Interviewer: The target is an exonuclease from Bacillota, possibly just one domain of it: MVEHRFLAIDFEIANRNMASACSVGIVVFEDGVLVEQFYHLIKPHPTLRRFDEDFIDIHHITPDDVADACEFDALWPSLKPYFEDTYCVAHNAAFDAKVLVSLMNLYDLEDRAFYFVDTVKLSRKVFRFLPNHKLNTVAQALQLNLDHHHALSDSIAAASIVNQLMVLASEFEVKSLCETLGVGIERYVTWE

The starting binder is: MEELFDFVREFAEEKEKENPFDAVLFLNEVYEKIKEEGSPEEVEEFADFYQEFLLEMLEKNKQ

Co-folded model of the target and the binder:
């Protein structure tokens, strides 16, 4: 793992299938500084192109918006370098980790592991005064700008939560922060 | 109650000088006691105080 580096990721999905991603946002922090950001619309796999109205109402991405976007398999070579030797963070990380693994498996891209930390769990350990730990609630309490349900904005917010906790705890590696706060790092594998 | 908040602020500020996270842990312990023993109004007042203290602490530690 590269020291003092972490990646925040957020997906939006078109329907209830975990592989139906229609957008991805990624930010990379190194030494407390945002060094990379990436946003891309995704055209879902041909078998998963139904957009549920409920999800459109949430993230405002329509079939027309992704009509000229590439599919995830074409995008993955551009994304892969971000994930090398890096911890991933996400708000409700099990969701984004499962989306990622489902996409990797759907397109048979490669066998590998991803390591995720859930910023909801981090928030619960520290910000006990909050009525809930939804991303918009935490962002509002920390006075972060948020265009909620936009993948890049949500990724920036999740990364900012981690960065602020690192400052508070004086722990600038994801592993040591998690040890100090008593939060597990979850391993997700592409096969199975 | 305001006397309690003045004491809590002073003690939290002292803990912050050594380690900001110790101040957070202290404030969490106070919050749990107020939830057990205080009125709904006192809980809300302390939550507002805690959030304001946290934001001030984060601002000081950005540099």

Designer: All structures and binding changes here are computed, not measured in the lab.

Interviewer: True or false: Asn28→Tyr/Met57→Ile strengthens predicted binding.

Designer: False; it weakens. The binder's Asn28 hydrogen-bonds to the backbone of the target's Val126 and lies against its Arg128, while Met57 touches its Leu168. (Residues numbered above 100 are always the target's.) The mutant has no reliable placement, and either replacement could be responsible.

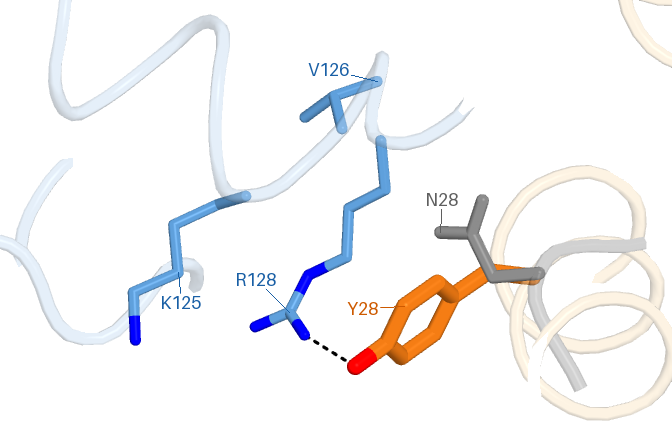
Asn28→Tyr near target Lys125, Val126 and Arg128, with the old side chain gray, the new one orange and target residues blue. Here and below, any dashes link polar atoms that lie close in one sampled model; some don't hold up in repeat predictions, and the text doesn't count them.

Interviewer: Does Tyr31→Glu/Leu54→Tyr help or hurt?

Designer: It hurts, by prediction. Tyr31 rests on Arg128 and Phe129, and Leu54 on Phe127, Phe129 and Leu168. The mutant's position is uncertain, but losing a ring and crowding a hydrophobic patch are both plausible costs.

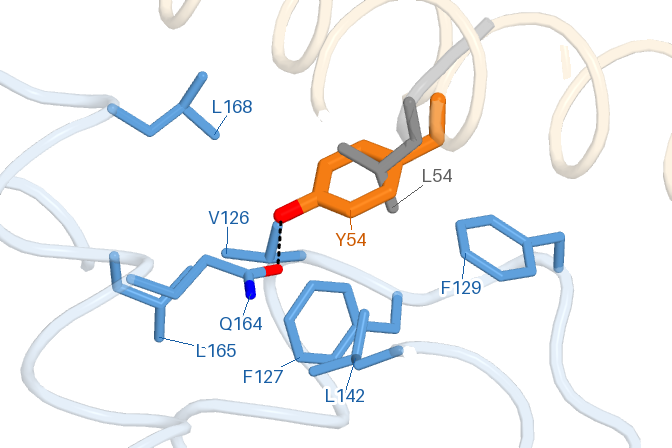
Leu54→Tyr with target Phe127, Phe129, Leu142 and Leu168.

Interviewer: Should I prioritize Lys33→Thr/Tyr50→Ala/Asn61→Gln?

Designer: Yes; predicted binding rises, making this the best design so far. Ala50 gives up tyrosine's hydrogen bond to the Val126 backbone but still touches Phe129. The binder's Phe21 and Val24 settle onto Val126, though some contacts elsewhere go. Position 33 has no steady contact and 61 only grazes Val167, so I suspect the smaller residue at 50 lets the binder reseat.

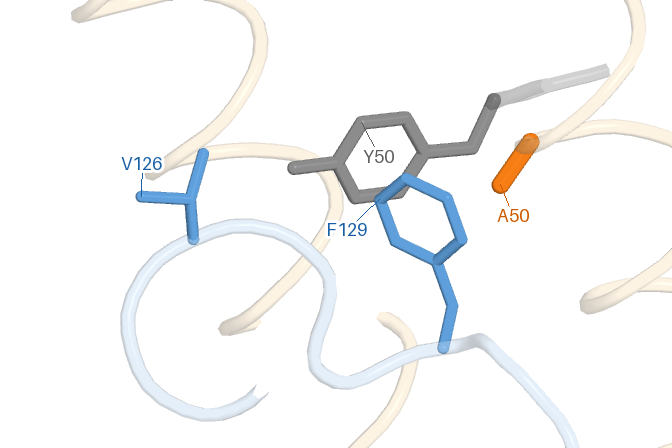
Tyr50→Ala beside target Val126 and Phe129.

Interviewer: Is Tyr31→Trp/Gln51→Arg worth pursuing on that background?

Designer: No, it is predicted to bind worse. Trp31 keeps tyrosine's partners and adds a hydrogen bond to the Arg128 backbone. However, Arg51 trades glutamine's contacts with Phe129 and Leu130 for Ala141, and Phe21 slips off Val126 and Leu168. Those losses may outweigh the new bond.

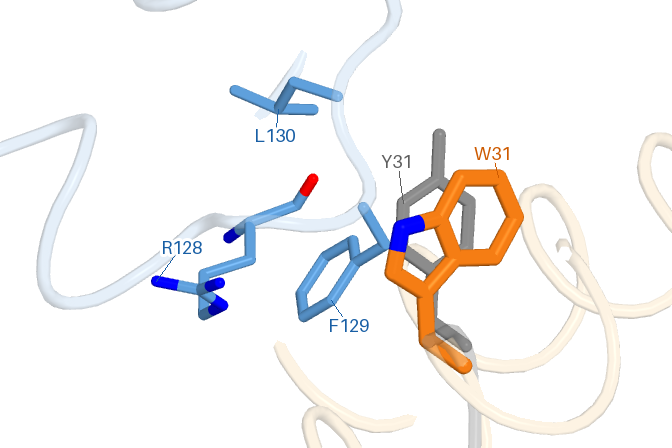
Tyr31→Trp with target Arg128, Phe129 and Leu130.

Interviewer: True or false: Asn28→Gln improves predicted binding.

Designer: False; it gets far weaker. In the best design so far, Asn28 hydrogen-bonds to the backbone of both Val126 and Arg128. Glutamine offers the same amide on a longer arm, yet no dependable complex emerges. The site probably needs a short side chain.

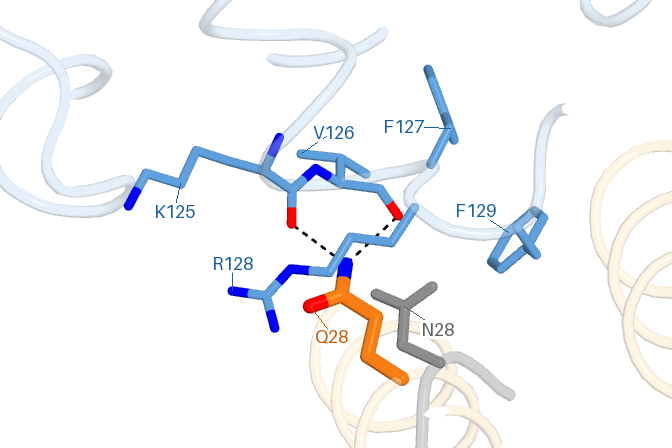
Asn28→Gln beside the target stretch from Lys125 to Phe129.

Interviewer: Does Ala50→Leu help or hurt?

Designer: It hurts predicted binding. Leucine touches Phe129 as alanine does, but the binder's Leu27 loses Phe129, Gln51 loses Leu130, and Asn28 loses its bond to Arg128. Extra bulk seems to push the neighbors off the target loop.

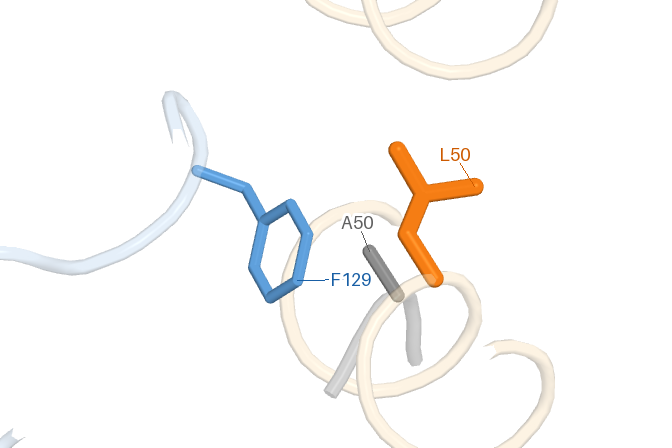
Ala50→Leu next to target Phe129.

Interviewer: Should I prioritize Gln51→Pro/Glu59→Asp?

Designer: No; predicted binding falls steeply, with no trustworthy pose. Gln51 lies against Phe129 and Leu130, whereas Glu59 only brushes Gln143. Proline tends to disrupt helices, which makes it the likelier cause within the binder's third helix.

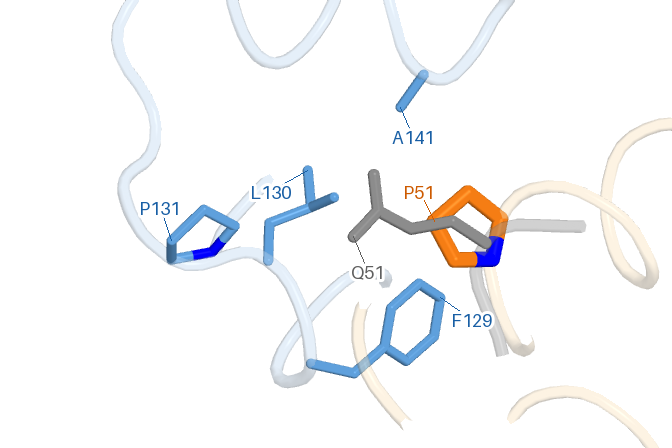
Gln51→Pro near target Phe129, Leu130, Pro131 and Ala141.

Interviewer: Is Leu58→Val worth pursuing?

Designer: Yes, it is predicted to bind better and becomes the best design so far. Leucine only skims Leu142 and Gln164, while valine packs properly against Leu142. The compact hydrophobic side chain apparently fits this spot more closely.

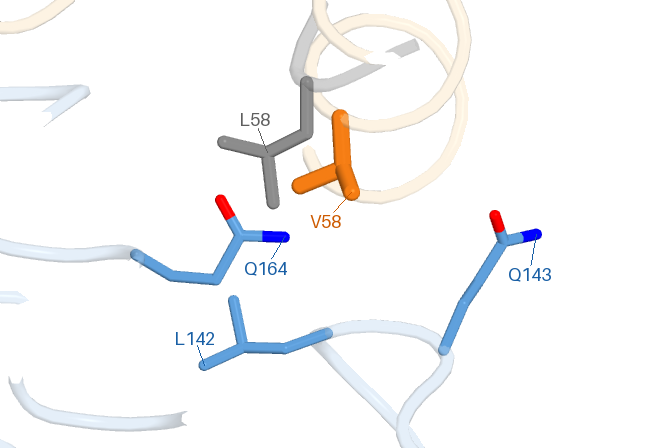
Leu58→Val with target Leu142, Gln143 and Gln164.

Interviewer: True or false: Leu54→Trp strengthens predicted binding.

Designer: False; it gets much weaker. Leucine sits on Phe127 and Phe129. Tryptophan keeps Phe127 and reaches Val126, Leu142, Leu165 and Leu168, but leaves Phe129. Meanwhile Phe21 loses Val126, Leu27 loses Phe129, and Asn28 loses its Arg128 bond. The large ring seems to make its contacts at the expense of the binder's second helix.

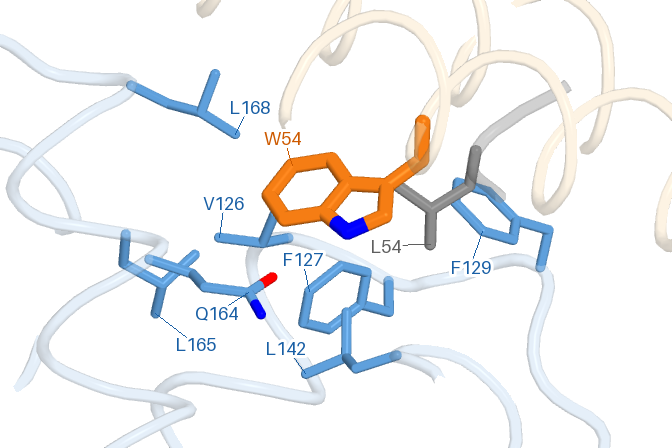
Leu54→Trp among target Val126, Phe127, Phe129, Leu142, Leu165 and Leu168.

Interviewer: Does Pro20→Ala help or hurt?

Designer: Neither; predicted binding is essentially unchanged, so proline stays. Both residues only graze Leu168. Phe21 gains a backbone-to-backbone hydrogen bond with Leu168, without evident benefit.

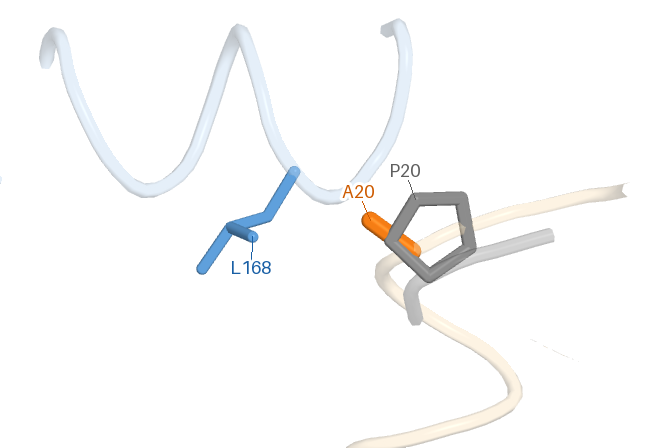
Pro20→Ala beside target Leu168.

Interviewer: Should I prioritize Glu32→Ile/Lys62→Gly?

Designer: No; expected binding falls. Glu32 forms a salt bridge with Arg128, which uncharged isoleucine hardly reaches. Lys62 hydrogen-bonds to the Gln143 backbone, while glycine makes no lasting contact. Either polar loss could matter.

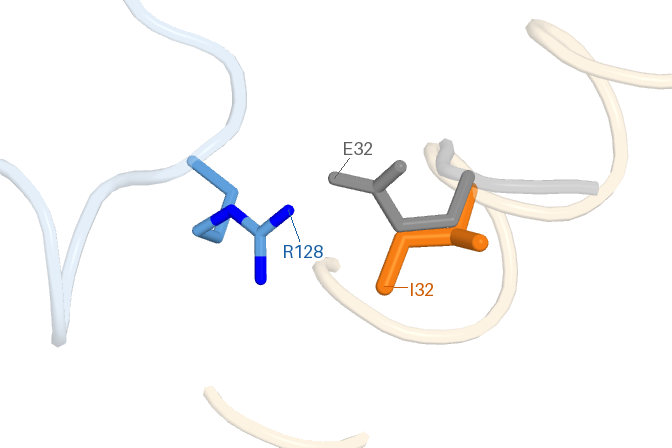
Glu32→Ile beside target Arg128.

Interviewer: Is Phe21→Leu/Ala50→Glu worth pursuing?

Designer: No, modelled binding is worse. Leu21 keeps Ala169 and Leu181 but lacks phenylalanine's reach to Val126. Glu50 still touches Phe129, yet Leu27, Asn28 and Gln51 lose the same contacts as with Leu50. That again suggests crowding, though position 21 may share the blame.

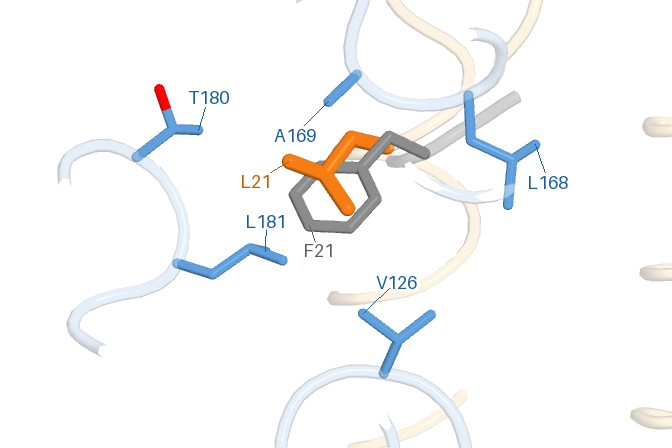
Phe21→Leu with target Val126, Leu168, Ala169 and Leu181.

Interviewer: True or false: Tyr31→His/Val58→Phe improves predicted binding.

Designer: False; it weakens. His31 holds Phe129 but drops tyrosine's contact with Arg128. Phe58 extends beyond Leu142 to Phe127 and Gln164, while Gln51 comes off Phe129. Either the smaller ring at 31 or the bulk at 58 could loosen the hold on that loop.

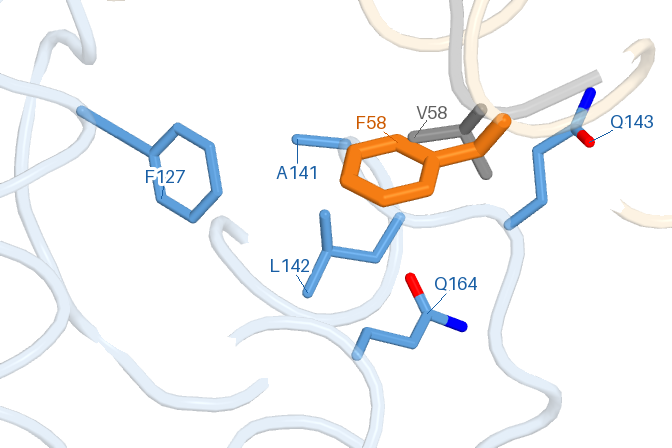
Val58→Phe with target Phe127, Leu142 and Gln164.

Interviewer: Does Asn28→Ser/Glu29→Asp help or hurt?

Designer: It helps predicted binding, and both replacements carry forward. Serine preserves asparagine's hydrogen bonds to the Val126 and Arg128 backbone in less space. Asp29 forms a salt bridge with Arg128, where glutamate had no steady contact. Val24 also gains Phe129, and Leu54 gains Leu142. The shorter pair may allow a closer approach, but I can't divide the credit.

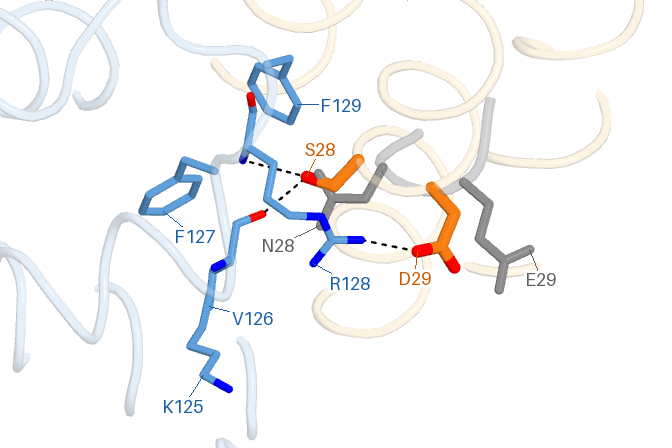
Asn28→Ser/Glu29→Asp beside target Val126, Phe127, Arg128 and Phe129.

Interviewer: Should I prioritize Leu25→Phe?

Designer: No; predicted binding drops. Leucine lightly touches Lys125, Val126 and Arg128, and phenylalanine rests on Leu181. The contacts don't explain the decline.

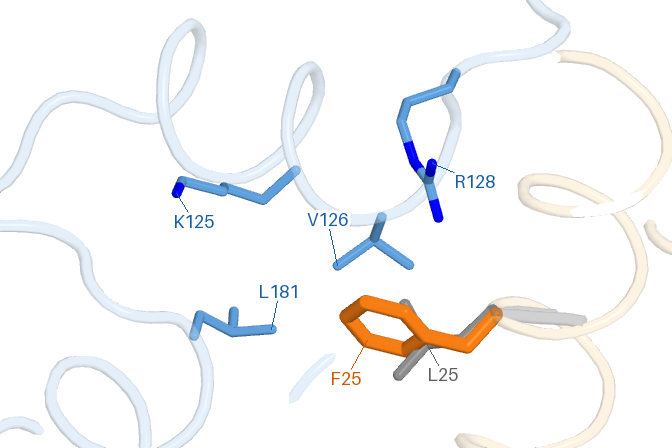
Leu25→Phe near target Lys125, Val126, Arg128 and Leu181.

Interviewer: Is Tyr31→Phe/Glu32→Asp worth pursuing?

Designer: Yes, it is expected to bind better and becomes the best design so far. Phe31 keeps tyrosine's packing on Arg128 and Phe129, so the hydroxyl looks dispensable. Glu32 by now only leans on Arg128, whereas Asp32 also forms a salt bridge with it. That charge pairing may contribute, though neither replacement appears alone.

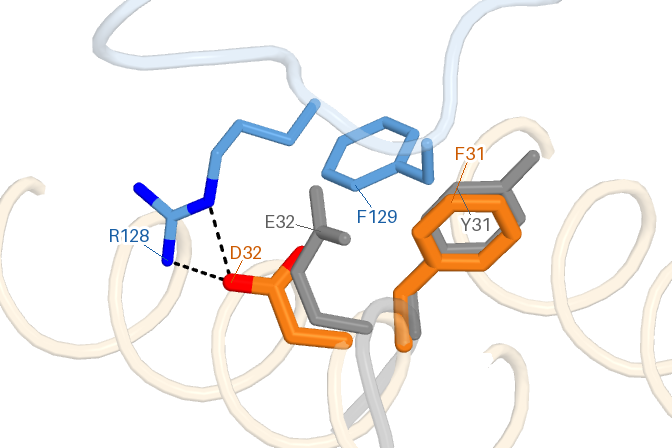
Tyr31→Phe/Glu32→Asp with target Arg128 and Phe129.

Interviewer: True or false: Leu55→Ala/Glu59→Val strengthens predicted binding.

Designer: True, it improves, and both are kept. Ala55 touches Gln143 as leucine does, and Val59, like glutamate, only brushes it. Leu54 gains Ala141, hinting that less bulk lets the third helix sit closer.

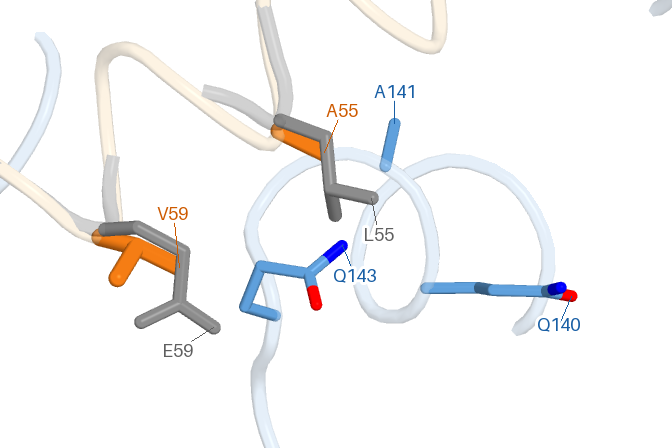
Leu55→Ala/Glu59→Val near target Gln140, Ala141 and Gln143.

Interviewer: Which design is best overall?

Designer: That last mutant, with a confidently modelled interface and far better predicted binding than the start. It carries Asn28→Ser/Glu29→Asp/Tyr31→Phe/Glu32→Asp/Lys33→Thr/Tyr50→Ala/Leu55→Ala/Leu58→Val/Glu59→Val/Asn61→Gln.

Its sequence is: MEELFDFVREFAEEKEKENPFDAVLFLSDVFDTIKEEGSPEEVEEFADFAQEFLAEMVVKQKQ

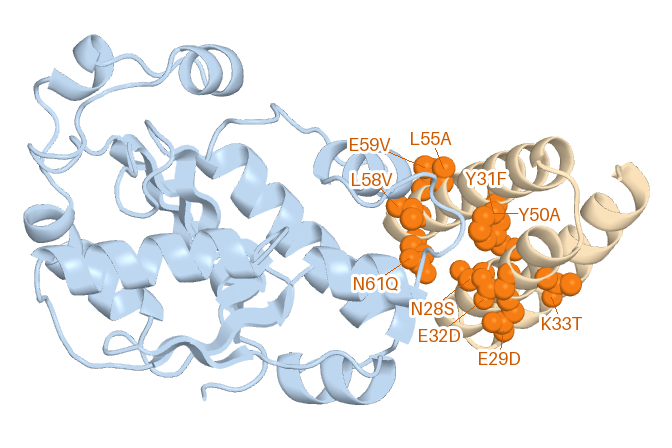
The whole final complex, with the target pale blue, the binder pale orange and side chains that differ from the start as orange spheres.

Interviewer: What does this target want from a binder?

Designer: The predictions favor a close fit around the target's loop from Phe127 to Leu130. The binder's Val24, Leu27, Phe31, Ala50, Gln51 and Leu54 surround Phe129. A short polar residue at 28 hydrogen-bonds to the Val126 and Arg128 backbone, and aspartates at 29 and 32 pair with Arg128's positive charge.

Beyond that loop, they favor aromatic Phe21 against Val126, Leu168, Ala169 and Leu181, and modest hydrophobic residues at 54, 55 and 58 along Ala141 to Gln143. Gln61 hydrogen-bonds to Gln164, and Lys62 to the Gln143 backbone.

They disfavor a longer side chain at 28, bulk at 50, tryptophan at 54 and phenylalanine at 25. From paired replacements, and so less certainly, they also argue against proline at 51, phenylalanine at 58 and stripping the polar groups from 32 and 62.